# Mutating an antibody Fv against a Paenibacillus DUF2577 protein

The target is a DUF2577 domain-containing protein from Paenibacillus.

Target sequence: MIDVIKRVSIAAVDSTNPVTIAYGTVTSTSPFEVLVDQRFTLPEEVLVIPEYASKLNLVNGDKILMLRVQGGQNFVVLDRLVNP

Starting Fv, numbered sequentially along each chain: VH: EVQLLESGGGLVQPGGSLRLSCAASGFTFSDYQMSWVRQAPGKGLEWVSSITSSGGRTYYADSVKGRFTISRDNSKNTLYLQMNSLRAEDTAVYYCARGGSSGSLDYEALPVWGQGTTVTVSS VL: QAVLTQPASLSASPGASASLTCTLRSGRSISEVDIYWYQQKPGSPPQYLLRYRSDSDKQQGSGVPSRFSGSKDASANAGILLISGLQSEDEADYYCMISPVYSKVFGGGTKLTVL

A model of the two together, with the target as the first chain:
């Protein structure tokens, strides 16, 4: 009973698209665009870029670490990946 | 024939303002990002500002942020640079440059340049 | 802040080759960036020459002769513009550029003299 309740509760949370790590490749620098899963090009409008990240000197081809915000509508740019 | 023609340069006192224009012809202006690049007398090239093809995003060098405003009117095929609070170090030839179109392998390049317009900031 | 450093001047003889360097000083590897090259003759605007990332990822500008080519020197962390078969009209200023997100960064330029 308790184990079933725990499993169902976890599945219910997962269905809300909780925050998770996302990986991207920079495909445009002006406008800033990022390719995720070799399929989705995220436009600048859904990218949340903190001031620190705007100073990373990101270039086309860079691999970057992001957080996909709960609901999957916005992506926070965190940093370049080391040895991607 | 692809052409970019800058105008609006001149002599202005420190603290003054100027508005530069760049008339574009020979290509679909609304498909291309545009940039301003300046060159002080006897000096190298310095990127000033860029604007996306739709005008939805603008970008500035730190040296001009808060003082310069880039804009475009796609119905008139014209790029603008509004320069306020001008300083002696803004003295330069200002070039209008066309970037690449979306989806091009070389869209970050500046393959097309105008002849430039001269801005002199002097008391 | 990305910085591109170029020597102020370089001289070479007609018919020889010139190797113009563009050193990246941002802590980034030159292997990770596209390098763009421009030529500027006195009294004229710059003219786009080429882009180089690697031998398999490069582009010649429209109408630019094949004697202009790009390469990189990983040990110096530098992009290189190679000009073979130097001609008198190659006497010009040469600028490198990189295009980080939201910006473009030019090197200081190299004046090439063809003696």
């Amino acid at each position: 009973m308790i184990d079933v309740i725990k499993r169902v509760s976890i599945a219910a949370v997962d269905s809300t698209n909780p925050v998770t790590i996302a990986y991207g490749t920079v495909t445009s620098t002006s406008p800033f665009e990022v390719l995720v899963d070799q399929r989705f090009t995220l436009p600048e409008e859904v990218l949340v870029i903190p001031e620190y990240a705007s100073k990373l000197n990101l270039v086309n081809g860079d691999k970057i670490l992001m957080l996909r915000v709960q609901g999957g509508q916005n992506f926070v740019v965190l940093d370049r990946l080391v040895n991607p | 024939e692809v052409q970019l023609l800058e105008s609006g340069g001149g002599l202005v006192q420190p603290g003054g303002s100027l508005r530069l224009s760049c008339a574009a012809s020979g290509f679909t202006f609304s498909d291309y990002q545009m940039s301003w690049v300046r060159q002080a007398p006897g000096k190298g090239l310095e990127w000033v500002s860029s604007i996306t093809s739709s005008g939805g995003r603008t970008y500035y060098a730190d040296s001009v942020k808060g003082r310069f405003t880039i804009s475009r009117d796609n119905s008139k095929n014209t790029l603008y640079l509004q320069m306020n609070s001008l300083r002696a170090e803004d003295t330069a030839v200002y070039y209008c440059a066309r970037g690449g179109s979306s989806g091009s392998l070389d869209y970050e390049a500046l393959p097309v340049w105008g002849q430039g317009t001269t801005v002199t900031v002097s008391s | 802040q990305a910085v591109l450093t170029q020597p102020a001047s370089l001289s070479a003889s007609p018919g020889a080759s010139a190797s113009l360097t563009c050193t990246l000083r941002s802590g980034r590897s030159i292997s990770e960036v596209d390098i763009y090259w421009y030529q500027q003759k006195p009294g004229s605007p710059p003219q786009y020459l080429l882009r180089y990332r690697s031998d398999s990822d490069k582009q010649q500008g429209s109408g630019v002769p094949s004697r202009f080519s790009g390469s990189k020197d990983a040990s110096a962390n530098a992009g290189i513009l190679l000009i073979s078969g130097l001609q008198s009209e190659d006497e010009a200023d040469y600028y490198c550029m990189i295009s980080p997100v939201y910006s473009k960064v030019f090197g200081g330029g190299t004046k090439l003299t063809v003696l």

All structures and changes in binding described here are computed predictions, not measurements.

## 1. Light V101->L

Light V101, in CDR-L3, rests against target T29, F32 and L58 and shares a backbone hydrogen bond with L58. With V101->L, the predicted interaction keeps the strength of the running best, here the starting design, so valine stays.

Leucine makes the same contacts, while neighboring light Y102 trades its packing against target S54 for a backbone hydrogen bond to S30. This largely hydrophobic patch seems to have room for an extra carbon without rewarding it.

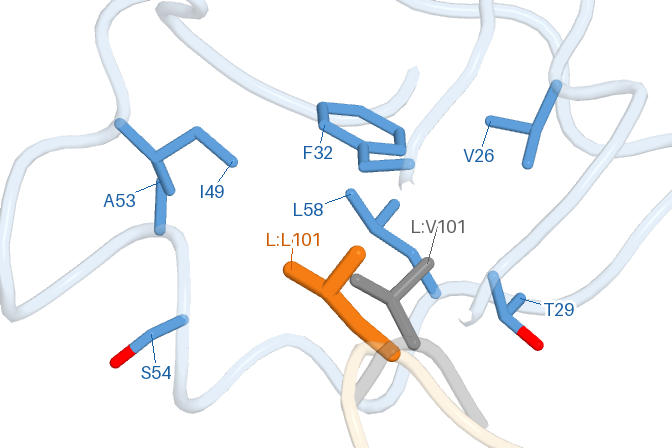
Light V101->L, with the old side chain gray, the new one orange and target residues, including T29, F32 and L58, blue. Throughout, dashed lines are the polar contacts of just the one model drawn; a bond that most other predictions lack is treated as absent in the text.

## 2. Light R28->Y

Light R28, in CDR-L1, forms a salt bridge with target D62, hydrogen-bonds to the backbone of N57 and lies against R80 despite their like charges. As for R28->Y, the binder is predicted to end up binding worse, and arginine stays.

The mutant cannot be placed reliably on the target, so its contacts are unknown. Tyrosine has no positive charge to pair with target D62, which is a plausible cause.

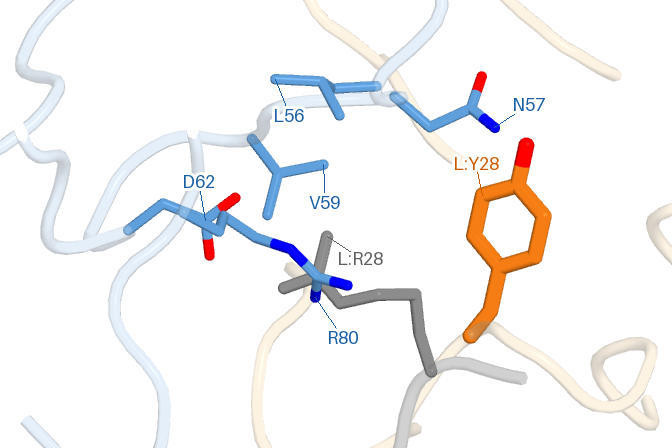
Light R28->Y, laid onto the earlier design's pose near target N57, D62 and R80.

## 3. Heavy E108->K

Heavy E108, in CDR-H3, sits against target T29 and hydrogen-bonds to both its side chain and its backbone. For E108->K, the predicted call is worse, so glutamate remains.

Again the bound arrangement is uncertain. Glutamate accepts hydrogen bonds whereas lysine's side chain donates them, so the mutation probably removes a partner for the hydroxyl and backbone NH of target T29.

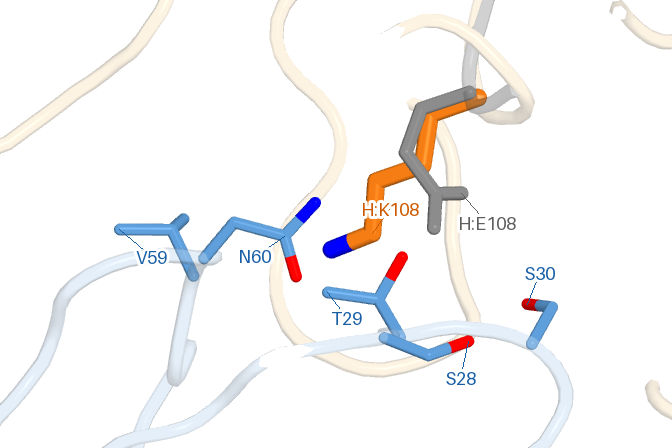
Heavy E108->K, superimposed on the earlier design's pose beside target S28, T29 and S30.

## 4. Heavy P111->A

Heavy P111, in CDR-H3, has no consistent contact with the target. Carrying P111->A, the binder is expected to bind worse than the running best, and proline is kept.

No dependable complex emerges, and contacts do not explain the loss. Because proline restricts the backbone, it may help hold the loop in a shape suited to binding.

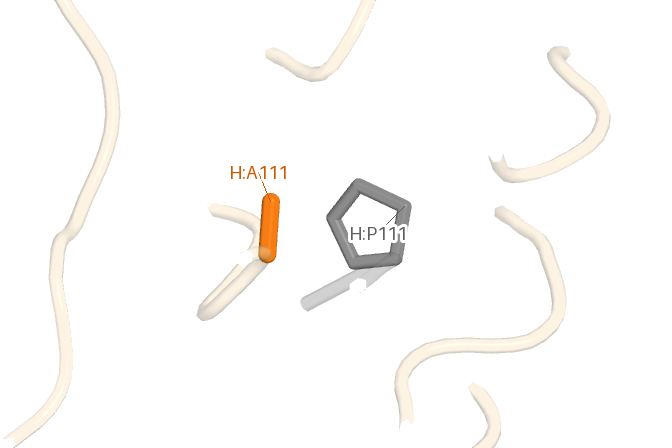
Heavy P111->A, with no target residue near enough to be drawn.

## 5. Heavy Y107->N

Heavy Y107, in CDR-H3, leans on target S28 and hydrogen-bonds to the backbone of T27 and S28. The computed verdict on Y107->N is an improved binder, which becomes the running best.

Asparagine only grazes target S28 and S30, so new contacts do not account for the gain. Perhaps a smaller polar side chain is easier to fit beside this serine- and threonine-rich stretch than a bulky ring.

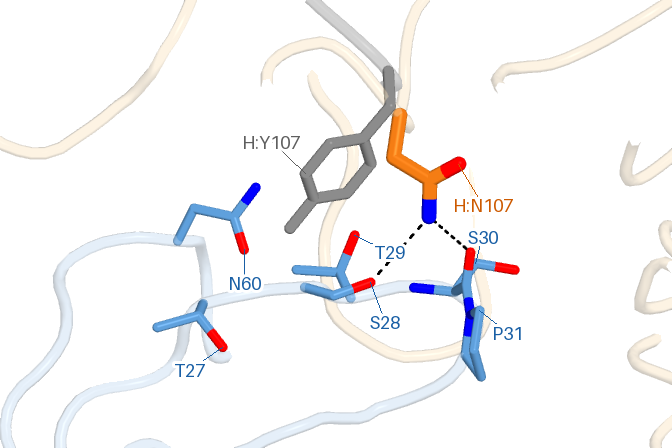
Heavy Y107->N beside target T27, S28, S30 and P31.

## 6. Light V33->L

Light V33, in CDR-L1, makes a hydrophobic contact with target V59. The modelled interaction of the V33->L mutant loses strength against the running best, so the mutation is dropped.

Leucine still reaches target V59, but heavy Q33 loses its packing against target S30. Leucine branches farther from the backbone than valine, and that shape may nudge the Fv into a poorer fit.

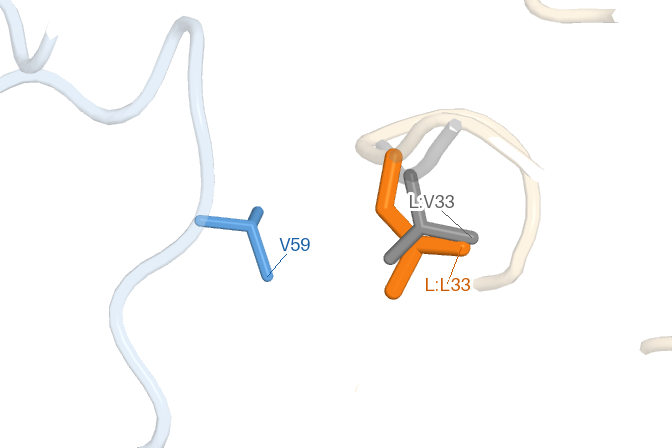
Light V33->L next to target V59.

## 7. Heavy E108->Q

In the running best, heavy E108 keeps its contacts with target T29 and also hydrogen-bonds to S28. As for E108->Q, the binder ends up with weaker predicted binding, and glutamate stays.

Glutamine retains the bond to target S28 but leaves T29 for S30, touching it and bonding to its backbone. Since glutamine is nearly the same size as glutamate, and lysine also fares worse, the carboxylate itself appears to matter.

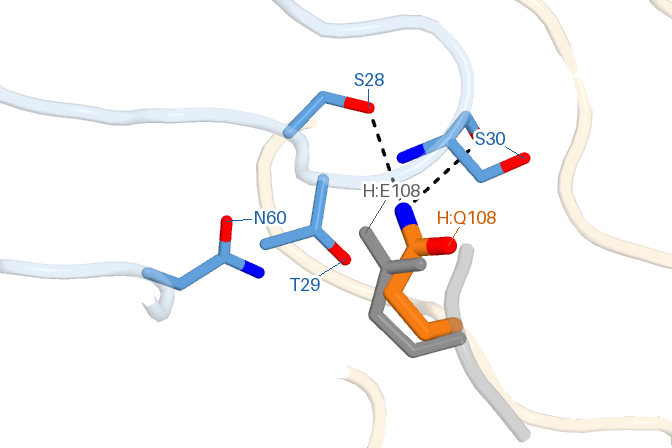
Heavy E108->Q with target S28, T29, S30 and N60.

## 8. Light V33->W

This mutation puts a large aromatic side chain where light V33 meets target V59. The computed call on V33->W is worse, leaving the running best unchanged.

Tryptophan maintains that contact, while light E32 now lies near target D62, another negative charge. Bulk is a likely problem, as the indole finds no additional partner to offset the room it needs.

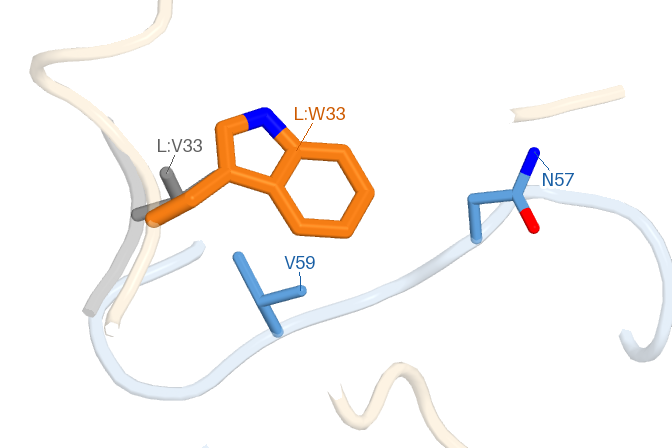
Light V33->W near target N57 and V59.

## 9. Light V33->I

Here light V33, the partner of target V59, grows by a single carbon. Carrying V33->I, the binder is predicted to bind like the running best, so valine is retained.

Isoleucine also touches target V59. Light E32 again approaches target D62, so that repulsion alone is unlikely to explain the tryptophan result. Valine and isoleucine both branch at the beta carbon, unlike leucine and tryptophan, which suggests that shape matters more here than hydrophobicity alone.

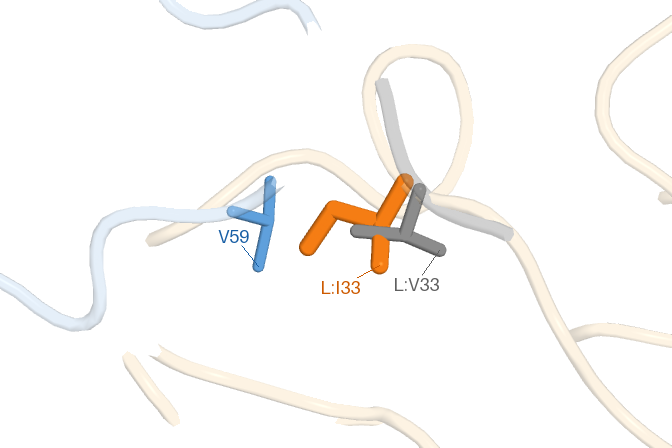
Light V33->I beside target V59.

## 10. Heavy Q33->E

Heavy Q33, in CDR-H1, lies against target S30. For the Q33->E mutant, the predicted verdict is an improved binder, and the mutation joins heavy Y107->N in the running best.

Glutamate keeps the packing and adds a hydrogen bond to target S30, though it sits near the like-charged target E44. Elsewhere, heavy R57 gains a hydrogen bond to the backbone of target L47, heavy S102 gains one to target E33, and heavy N107 settles against target P31. In exchange, heavy E108 loses its bond to target S28, light S99 loses a bond to target T29, and light R28 stops packing against target R80.

A carboxylate is a good acceptor for a serine hydroxyl. That bond and the wider rearrangement presumably outweigh the nearby repulsion.

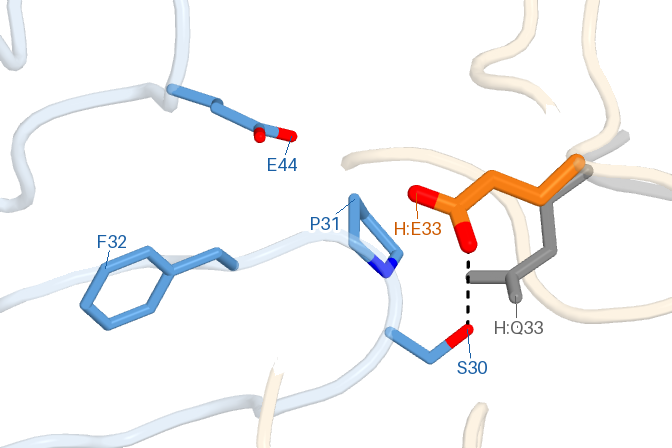
Heavy Q33->E near target S30, P31 and E44, with the old binder laid onto the new pose.

## 11. Light Y102->K

Light Y102, in CDR-L3, hydrogen-bonds to target E44 and nestles against I49 and S54. With Y102->K, the predicted interaction loses strength against the running best, so tyrosine stays.

Lysine lies along target E44, forms a salt bridge with it and shares a backbone hydrogen bond with T29, but gives up I49 and S54. Heavy T52, R57 and Y59 gain packing contacts, while heavy R57 loses its bonds to the backbone of target E44 and L47. The salt bridge apparently cannot repay the loss of these bonds and the ring's broad contact surface.

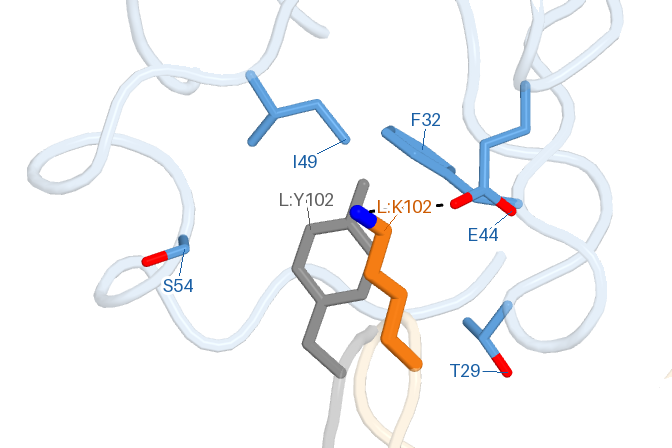
Light Y102->K among target T29, F32, E44, I49 and S54.

## 12. Heavy N107->S

Heavy N107 now rests on target P31. As for N107->S, the binder is expected to bind about as well as before, and asparagine is carried forward.

Serine hydrogen-bonds to target S28 and the backbone of S30, and neighboring heavy E108 gains contacts with both. These additions bring no clear benefit, consistent with a position where modest size counts for more than any particular bond.

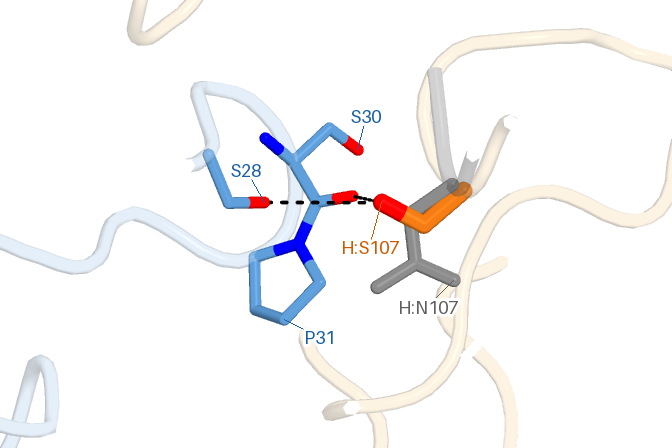
Heavy N107->S with target S28, S30 and P31.

## 13. Heavy S102->T

Heavy S102, in CDR-H3, hydrogen-bonds to target E33. For S102->T, the predicted call is no difference, so serine remains.

Threonine only brushes target P31 and E33, while light D34 gains a hydrogen bond to target N60. Either the serine's bond contributes little, or the new one compensates for it.

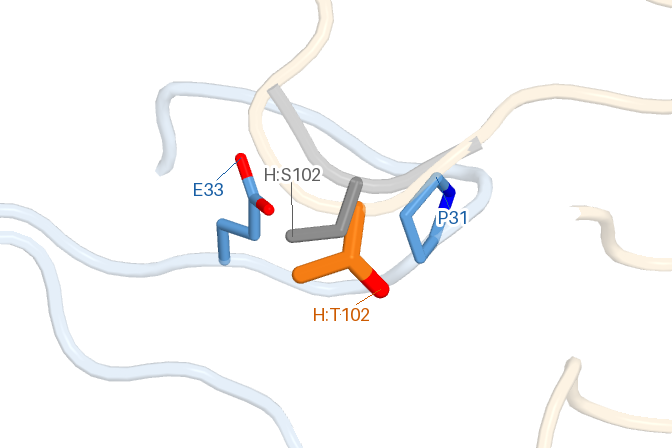
Heavy S102->T beside target P31 and E33.

## 14. Light R53->G

Light R53, in CDR-L2, hydrogen-bonds to the backbone of target N60. Carrying R53->G, the binder is modelled as binding worse than the running best, and arginine is kept.

Glycine makes no lasting contact. The heavy chain also loses interactions: the salt bridge from R57 to target E44, the bond from S102 to target E33 and the packing of N107 against target P31. Light R53 may therefore help orient the whole Fv, although glycine's flexibility could also contribute.

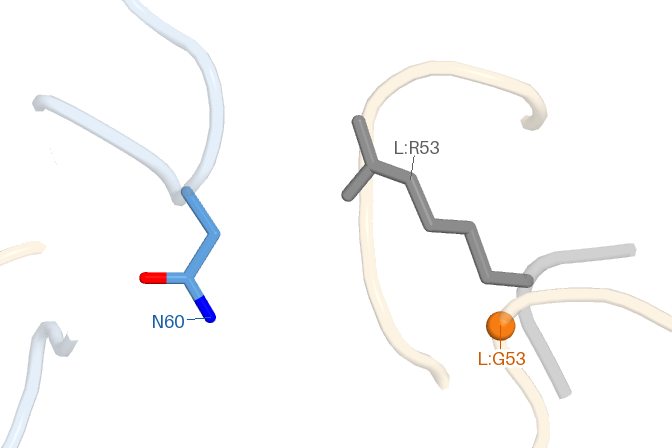
Light R53->G near target N60.

## 15. Light P100->F

Light P100, in CDR-L3, touches target N57. The computed verdict on P100->F is an improved binder, and it becomes the running best.

Phenylalanine keeps that contact and extends to target V59. Light E32 gains a salt bridge with target R80, and light S99 now bonds to target T29 through its side chain instead of its backbone. Covering more hydrophobic surface probably helps, as may releasing the loop from proline's constraint.

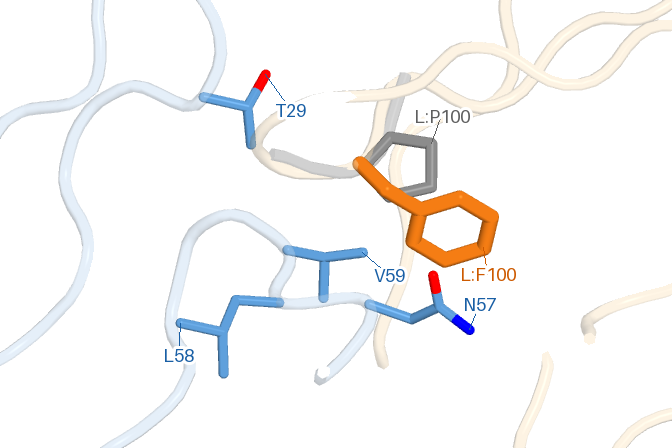
Light P100->F with target T29, N57, L58 and V59.

## What this target wants from a binder

The best design overall combines heavy Q33->E/Y107->N with light P100->F and is predicted to bind far better than the start, with a confidently modelled interface.

Final sequence: VH: EVQLLESGGGLVQPGGSLRLSCAASGFTFSDYEMSWVRQAPGKGLEWVSSITSSGGRTYYADSVKGRFTISRDNSKNTLYLQMNSLRAEDTAVYYCARGGSSGSLDNEALPVWGQGTTVTVSS VL: QAVLTQPASLSASPGASASLTCTLRSGRSISEVDIYWYQQKPGSPPQYLLRYRSDSDKQQGSGVPSRFSGSKDASANAGILLISGLQSEDEADYYCMISFVYSKVFGGGTKLTVL

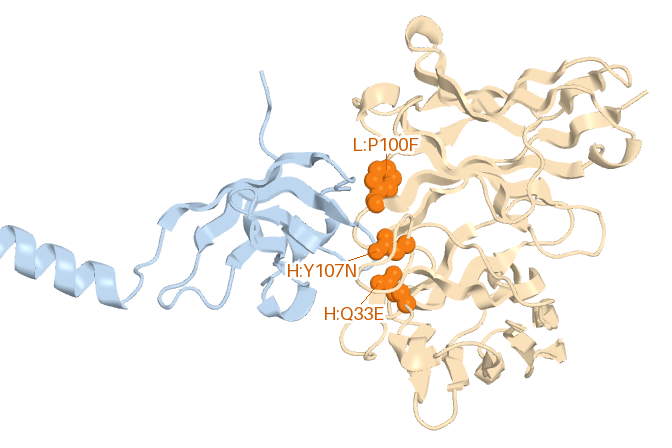
The final complex, with the target pale blue, the binder pale orange and the side chains that differ from the start as orange spheres.

Along target S28 to S30, the predictions favor polar partners: glutamate at heavy 108 for target T29, glutamate at heavy 33 for target S30, and a compact asparagine or serine at heavy 107.

Around target F32, I49, L58 and V59, they favor hydrophobic packing from the light chain: phenylalanine at 100, valine or leucine at 101, tyrosine at 102, and beta-branched valine or isoleucine at 33. They also favor keeping light R28 for target D62 and N57, light R53 for the backbone of target N60, and heavy P111, possibly for loop shape. Heavy 102 accepts serine or threonine.

The predictions argue against giving up the carboxylate at heavy 108, placing leucine or tryptophan at light 33, or exchanging the ring at light 102 for lysine, even though that creates a salt bridge.